Designing a minibinder against bacterial enoyl-CoA hydratase

Our target is a bacterial enoyl-CoA hydratase: MEVFSSLSEFEGSAGRELGPTDWKLITQDRVDCFADATDDHQWIHVDPERAATGPFGGTIAHGLLTLSLLPGFMHELYEVQGVKMAINYGLNKVRFINPVPVGGRLRARSRIEQATRLDSGVQATFVTTIEIEDAQKPAAVIESIVRYVG

The starting binder is: GKSAEELLYILSELMGLDPEDNTPEDLAEKFEIFIKYVEKELKDIKEKGKSSNGYSKEDLEDFKEYLEAELKKVQ

Structure prediction before any mutation:
């Protein structure tokens, strides 16, 4: 974990590379929970018996589930001390690159692309790569925006 | 129909068909995986009288033709 002791220190951090996180196992239980939460029960995600003879050789996580892990990964990657709050301001771009098999493991790396002073804080843009264990290509690449007020 | 919509959904979960994110070889591999799956479903219809996942022969053949055309573009 990278710790920035102040907002001023964080402001100077453009170009900093963060990570990787530890590996996270993607279980069928997690995928089933996400299916229930999002009303997306397509058999490629939730039916291991059908999926075993399907195009992926087993169930896969929803692409949006992979995206939804970003806040948890970011909490493992870095901390900014001395701020009043952090706002998940939005996403500029999300690219889903490869399917994530159930039973696979994910981790994140991130780069601070920009850190720009605003009237009441700092806005940072991150490019985060979600990696799949033993794969040459990532699950996703995400450009996200956080605003720190402090 | 429902069968065609489901096949398109499954293809979309292969994720990352954007040429900016893939080499031509990557795209070819992704299309080949799905073609093999469609061929297995067509074989099931021939041998067992129905697709394992309930797809019609016509929809599978149309989708295979689409996938083969896309594969040819990147080869």
């Amino acid at each position: 974990m990278e710790v920035f002791s102040s907002l001023s220190e964080f402001e100077g951090s453009a170009g900093r590379e963060l990570g990787p996180t530890d590996w996270k196992l993607i279980t069928q239980d997690r995928v089933d929970c996400f299916a229930d939460a999002t009303d997306d029960h397509q058999w490629i995600h939730v039916d291991p018996e059908r999926a075993a003879t399907g195009p992926f050789g087993g169930t896969i996580a929803h692409g949006l589930l992979t995206l939804s892990l970003l806040p948890g990964f970011m909490h493992e990657l870095y901390e900014v001390q001395g701020v009043k709050m952090a706002i998940n301001y939005g996403l500029n771009k999300v690219r889903f690159i490869n399917p994530v098999p159930v039973g696979g493991r994910l981790r994140a790396r991130s780069r601070i692309e920009q850190a720009t002073r605003l009237d009441s804080g700092v806005q940072a843009t991150f490019v985060t790569t979600i990696e799949i264990e033993d794969a040459q290509k990532p699950a996703a690449v995400i450009e996200s925006i956080v605003r720190y007020v402090g | 129909g429902k069968s065609a919509e489901e096949l398109l959904y499954i293809l979309s979960e292969l994720m990352g068909l954007d040429p900016e994110d893939n080499t031509p070889e990557d795209l070819a591999e992704k299309f080949e995986i799905f073609i093999k799956y469609v061929e297995k479903e067509l074989k099931d219809i021939k041998e067992k009288g129905k697709s394992s996942n309930g797809y019609s022969k016509e929809d599978l053949e149309d989708f295979k033709e689409y996938l083969e055309a896309e594969l040819k573009k990147v080869q």

Every structure and outcome here comes from a model's predictions, not from experiment.

We begin with two binder mutations, L14→W and G16→S. L14 rests against target F56, and G16 forms a backbone hydrogen bond with target F96. Predicted binding improves, making this candidate the incumbent. In a shifted pose, W14 hydrogen-bonds to target H45 and reaches H62, G63, L64 and F96, while S16 extends the backbone pairing to target I97. Either could explain the gain.

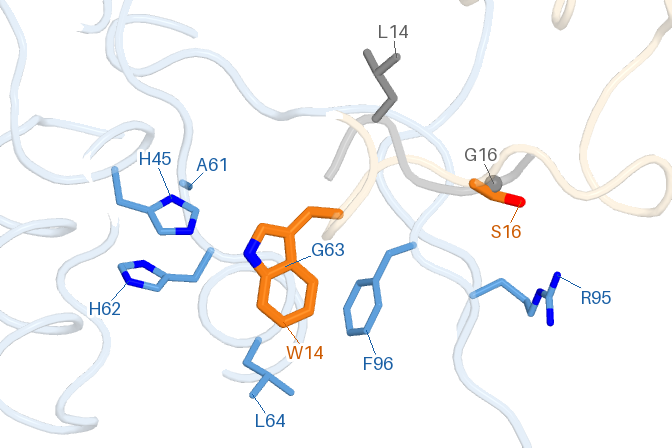
L14→W and G16→S near target H45, H62 and F96, with old side chains gray, new ones orange and target residues blue. In every panel, a dashed line is a polar contact in that particular model; the description keeps to bonds found in a majority of the models.

Next comes F31→Y, at a second-helix position with no lasting target contact. The mutation is expected to help, so we keep it. Y31 makes no lasting contact either, but binder I33 now meets target P55, suggesting an indirect effect on how the helix sits.

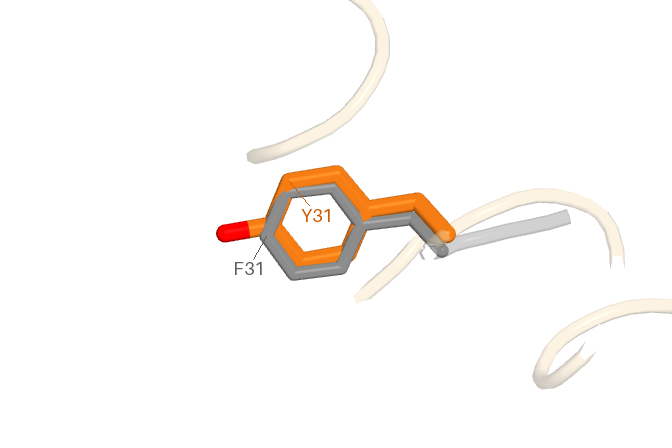
F31→Y, with no target residue close enough to draw.

E13→H replaces a first-helix glutamate lying near another negative charge, target D40. The modelled interaction gets weaker. H13 finds no steady partner, and binder W14 loses target L64 and F96, which may outweigh any relief from repulsion.

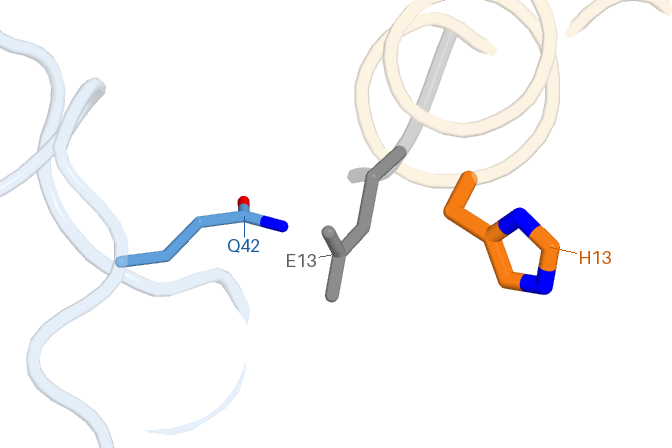
E13→H beside target Q42.

Now we pair E13→Y with N53→S. E13 is still near target D40, and the loop residue N53 touches target W43 and hydrogen-bonds to R50 and T53. Predicted binding is reduced. Y13 makes no lasting contact, and S53, probably too short, only grazes target R50. Either could be responsible.

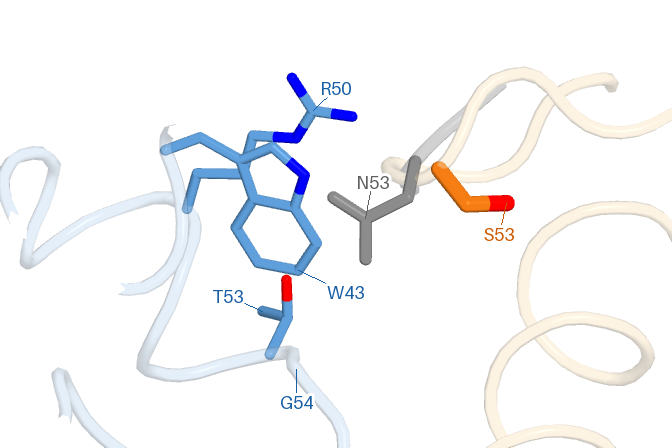
N53→S near target W43, R50 and T53.

S16→A and D18→A change the loop after the first helix, where S16 pairs with the backbone of target F96 and I97, and D18 forms a salt bridge with target R95. This is predicted to destabilize the complex greatly. A16 keeps only the bond to F96, and the salt bridge disappears. Both losses plausibly loosen the loop's hold.

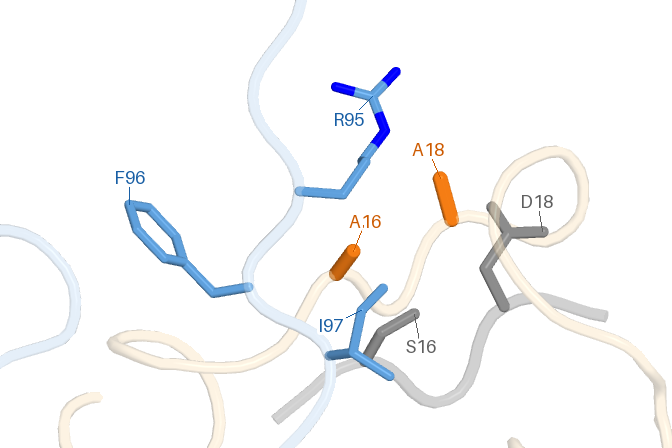
S16→A and D18→A beside target R95, F96 and I97.

Further along that loop, E20→Q alters a residue that forms salt bridges with target K93 and R95. The mutation is expected to hurt. Q20 holds neither partner, and the pose shifts. Glutamine has nearly the same shape as glutamate, so charge is probably what matters.

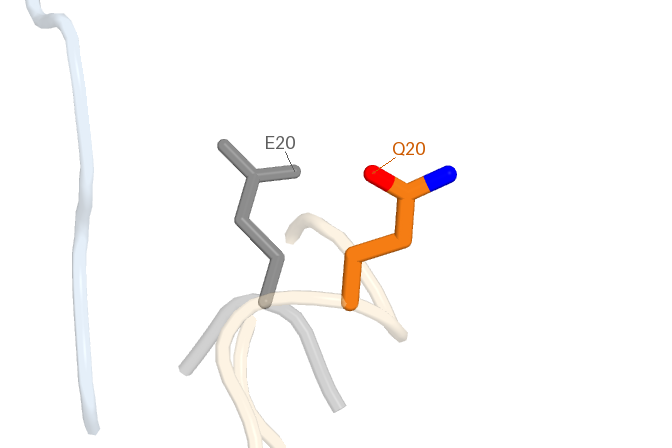
E20→Q, with no target residue close enough to draw.

Consider W14→L with N53→Y. W14 lies against the target's H45, H62, G63, L64 and F96, and N53 against its W43, R50 and T53. The modelled interaction gets much weaker. L14 touches target I44 and I60 instead, and Y53 merely leans on target R50. Both sites lose hydrogen bonding, a likely cost.

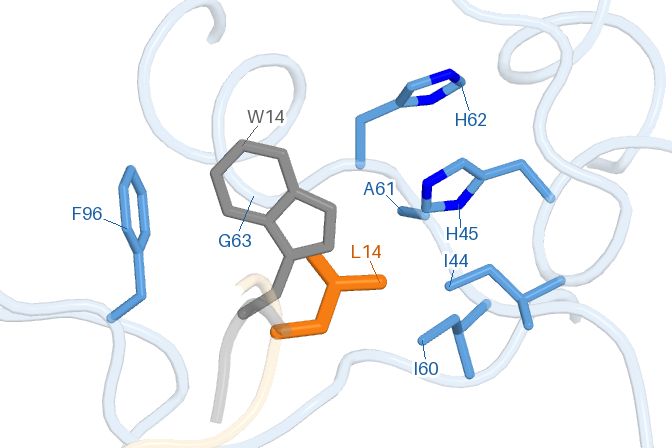
W14→L among target I44, H45, I60 and F96.

E20→P revisits the glutamate paired with target K93 and R95. Predicted binding falls. P20 has no steady target contact. Proline also constrains the backbone, but the missing charge is the explanation it shares with glutamine.

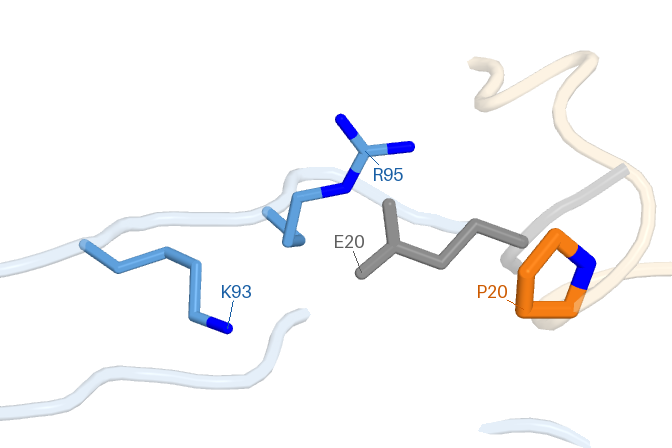
E20→P near target K93 and R95.

In the second helix, Y37→L replaces a ring lying against target G54 and P55. This is expected to hurt badly. The model can no longer place the binder with confidence, so we cannot read new contacts. A flat aromatic ring may suit this glycine-proline surface better than a branched side chain.

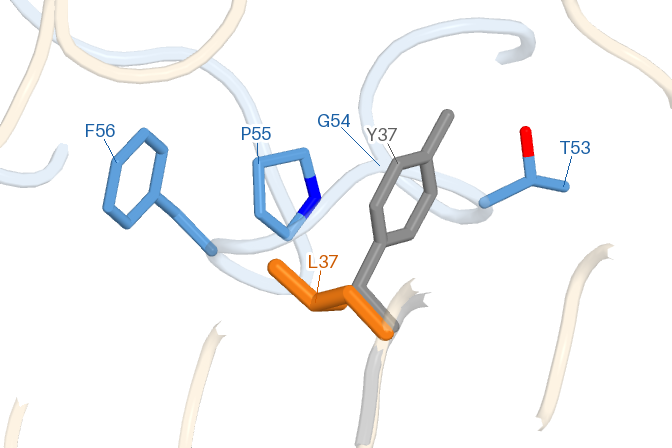
Y37→L, laid onto the incumbent's pose, near target G54, P55 and F56.

E20→S and D21→N remove neighboring charges. E20 pairs with target K93 and R95, while D21 pairs with R95 and touches target I97. Predicted binding drops sharply. The pose shifts, S20 has no partner, and N21 only brushes target V94 and R95. This basic patch appears to need acidic partners.

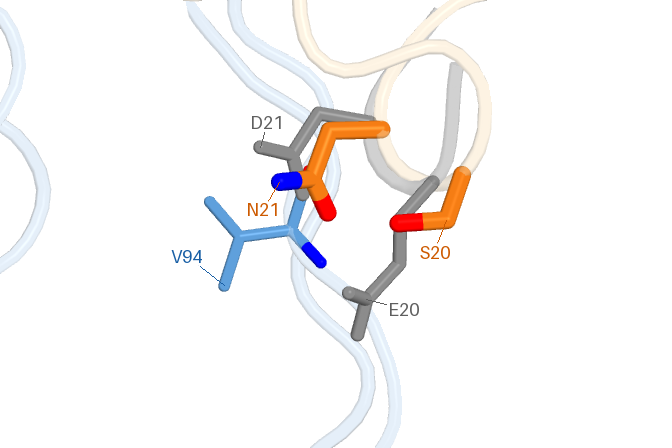
E20→S and D21→N near target V94.

Here is W14→L alone, replacing the ring that hydrogen-bonds to target H45 and reaches F96. The modelled interaction weakens. L14 settles against target I44, F56 and I60, apparently a poorer fit in this pose. The loss is smaller than when N53→Y came with it, suggesting that tyrosine added its own harm.

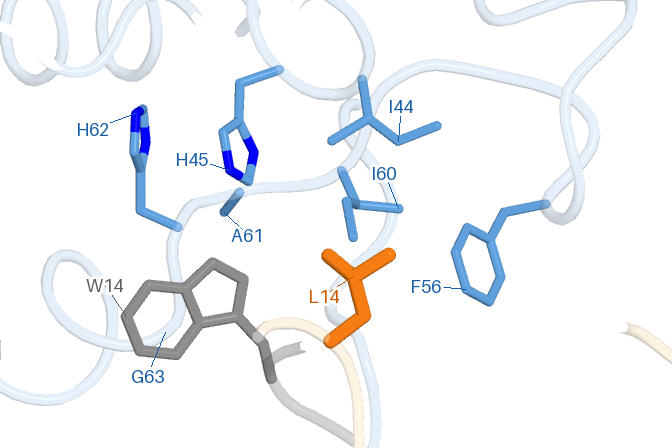
W14→L near target I44, H45, F56 and I60.

W14→M now comes with M15→G. W14 spans the target surface from H45 to F96, and M15 contacts target F56 and P99. Predicted binding is greatly improved, and this candidate becomes the incumbent. The pose shifts, M14 takes over F56 and P99, and G15 just skims target F96 and I97. Binder Y9 gains contacts with target D40 and Q42. Glycine may give the helix room to reseat, though we cannot separate the two mutations.

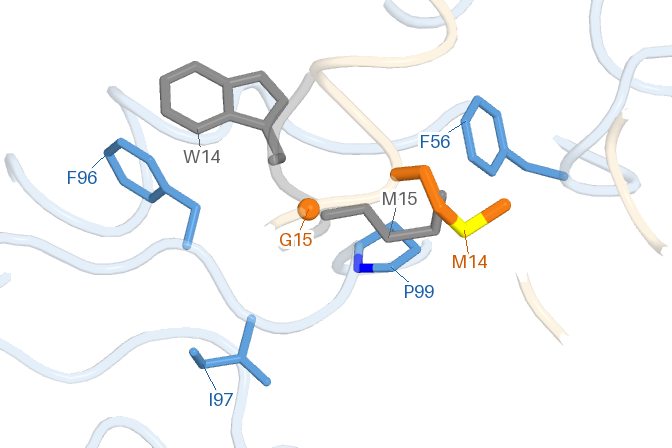
W14→M and M15→G near target F56, F96, I97 and P99.

From this incumbent we try E20→A and Y37→M. E20 now only grazes target R95, while Y37 covers target W43, G54 and P55. The pair is predicted to destabilize the complex. A20 has no lasting contact, and M37 keeps only P55. Losing the ring is a plausible cause, though the charge may still count.

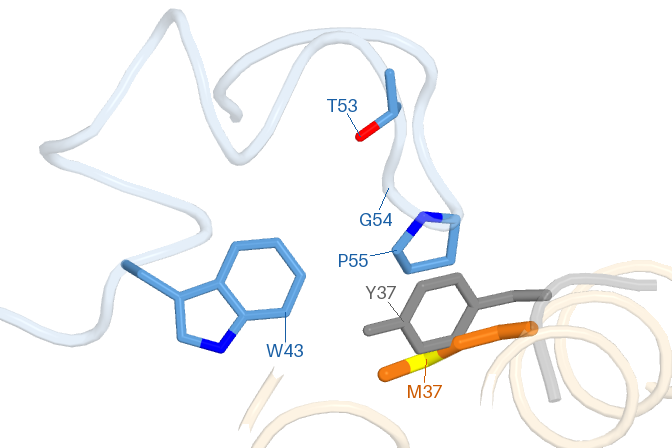
Y37→M near target W43, G54 and P55.

Take E6→A with S16→T. E6, in the first helix, touches target Q42 and hydrogen-bonds to W43, and S16 bonds to the backbone of target F96. Predicted binding declines. T16 keeps that bond and adds contact with target I97, whereas A6 loses its partners. That points toward position 6 without clearing threonine.

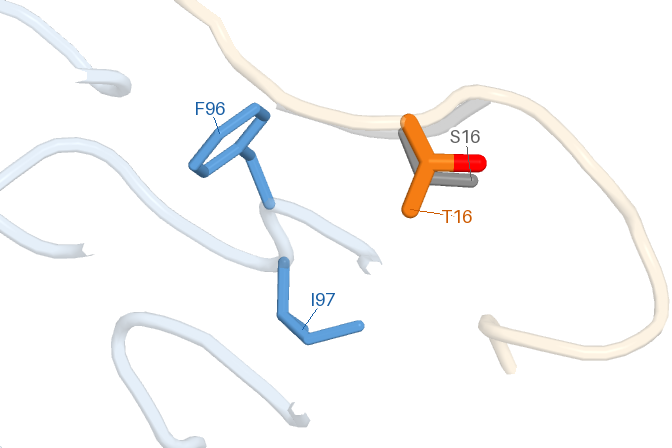
S16→T beside target F96 and I97.

N53→H changes the residue that touches target W43 and hydrogen-bonds to R50. Predicted binding is essentially unchanged, and the incumbent stays. H53 keeps both partners and adds a hydrogen bond to target T53, but binder Y37 loses target W43. The gains and losses may cancel.

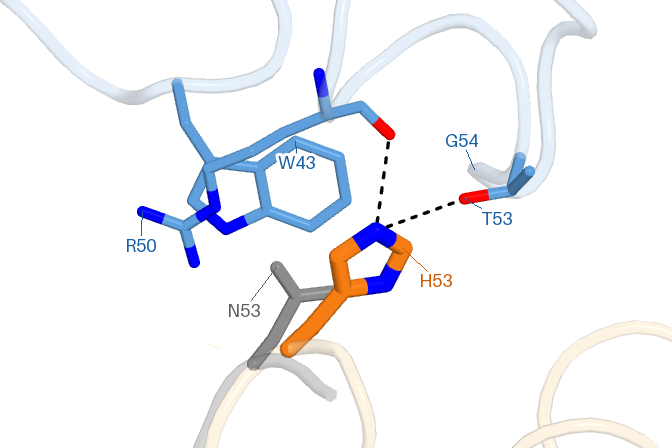
N53→H among target W43, R50 and T53.

Another candidate combines I10→L and N53→E. I10 nestles against target W43, I44 and F56, and N53 meets target W43 and R50. Together they are expected to hurt. E53 forms a salt bridge with R50, but L10 loses F56, and binder Y9 loses its hydrogen bonds to target D40 and H45. Disturbed first-helix packing may cost more than the salt bridge returns.

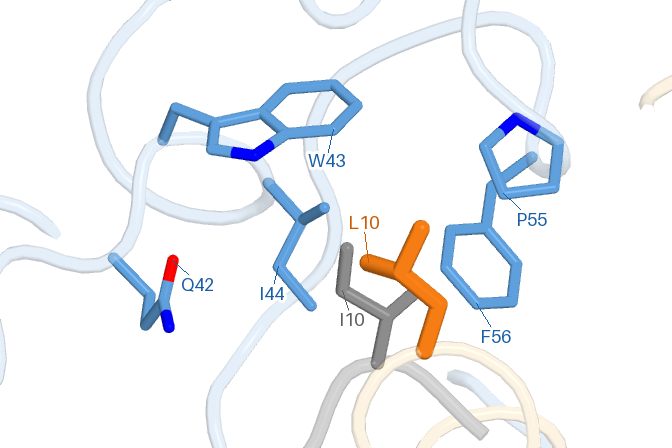
I10→L near target W43, I44 and F56.

E13→M replaces a glutamate that now touches target I44 and H45 and hydrogen-bonds to the backbone of G63. The modelled interaction gets weaker. M13 adds contact with target F56 and I60 but loses the hydrogen bond. As with histidine and tyrosine, the substitute seems unable to fill glutamate's polar role.

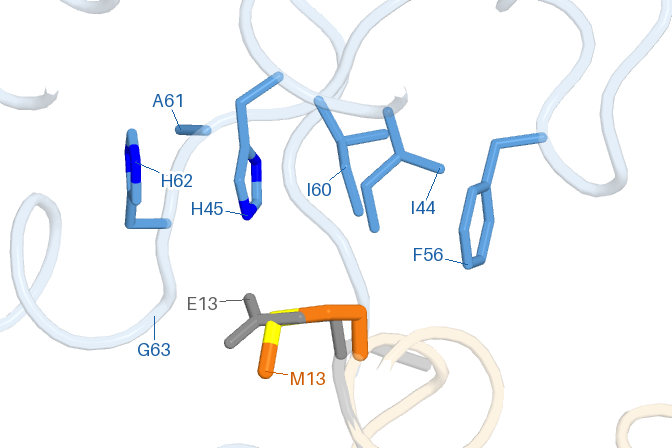
E13→M near target I44, H45, F56 and G63.

We turn to Y9→N with G15→L. Y9 hydrogen-bonds to target D40 and H45 and lies against Q42 and I44, while G15 sits lightly by target F96 and I97. A large drop in binding is predicted. L15 reaches target P99, but N9 makes no steady contact, and binder E13 loses its partners too. The first helix probably loses an anchor, although leucine may also crowd the loop.

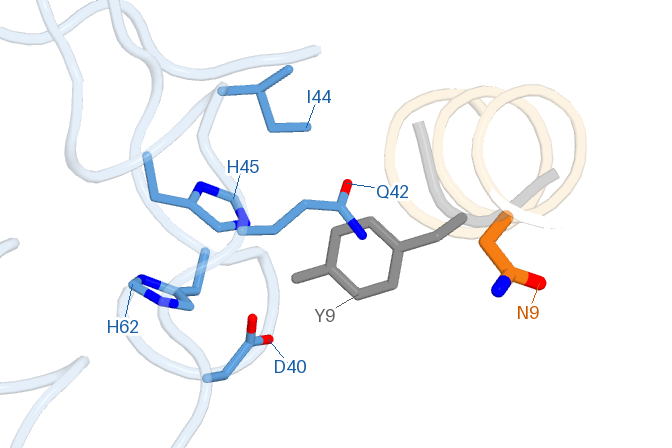
Y9→N near target D40, Q42, I44 and H45.

The best design overall carries L14→M, M15→G, G16→S and F31→Y, with a confidently modelled interface and much stronger predicted binding than the start: GKSAEELLYILSEMGSLDPEDNTPEDLAEKYEIFIKYVEKELKDIKEKGKSSNGYSKEDLEDFKEYLEAELKKVQ

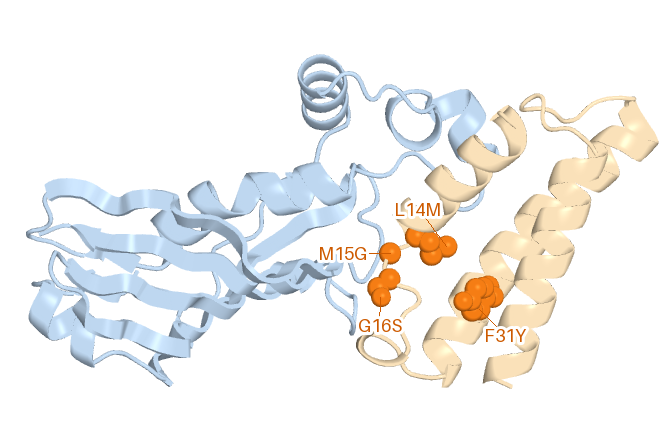
The final complex, with the target pale blue, the binder pale orange and side chains that differ from the start as orange spheres.

So what does this target want? On the first helix, the predictions favor tyrosine at 9 against target D40 and H45, isoleucine at 10 against target W43, I44 and F56, and hydrogen-bonding glutamates at 6 and 13. They favor methionine at 14, paired with glycine at 15, to cover target F56 and P99.

In the following loop, they favor serine at 16, its backbone bonded to target F96, and acidic residues at 18, 20 and 21 near target R95. On the second helix, they favor tyrosine at 37 over target G54 and P55, and tyrosine at 31, away from the interface. Position 53 accepts asparagine or histidine beside target W43 and R50. Several of these preferences rest on paired mutations and are less certain.

The predictions argue against neutralizing the acidic loop, removing the rings at 9 and 37, or trading the glutamate at 13 for more hydrophobic contact.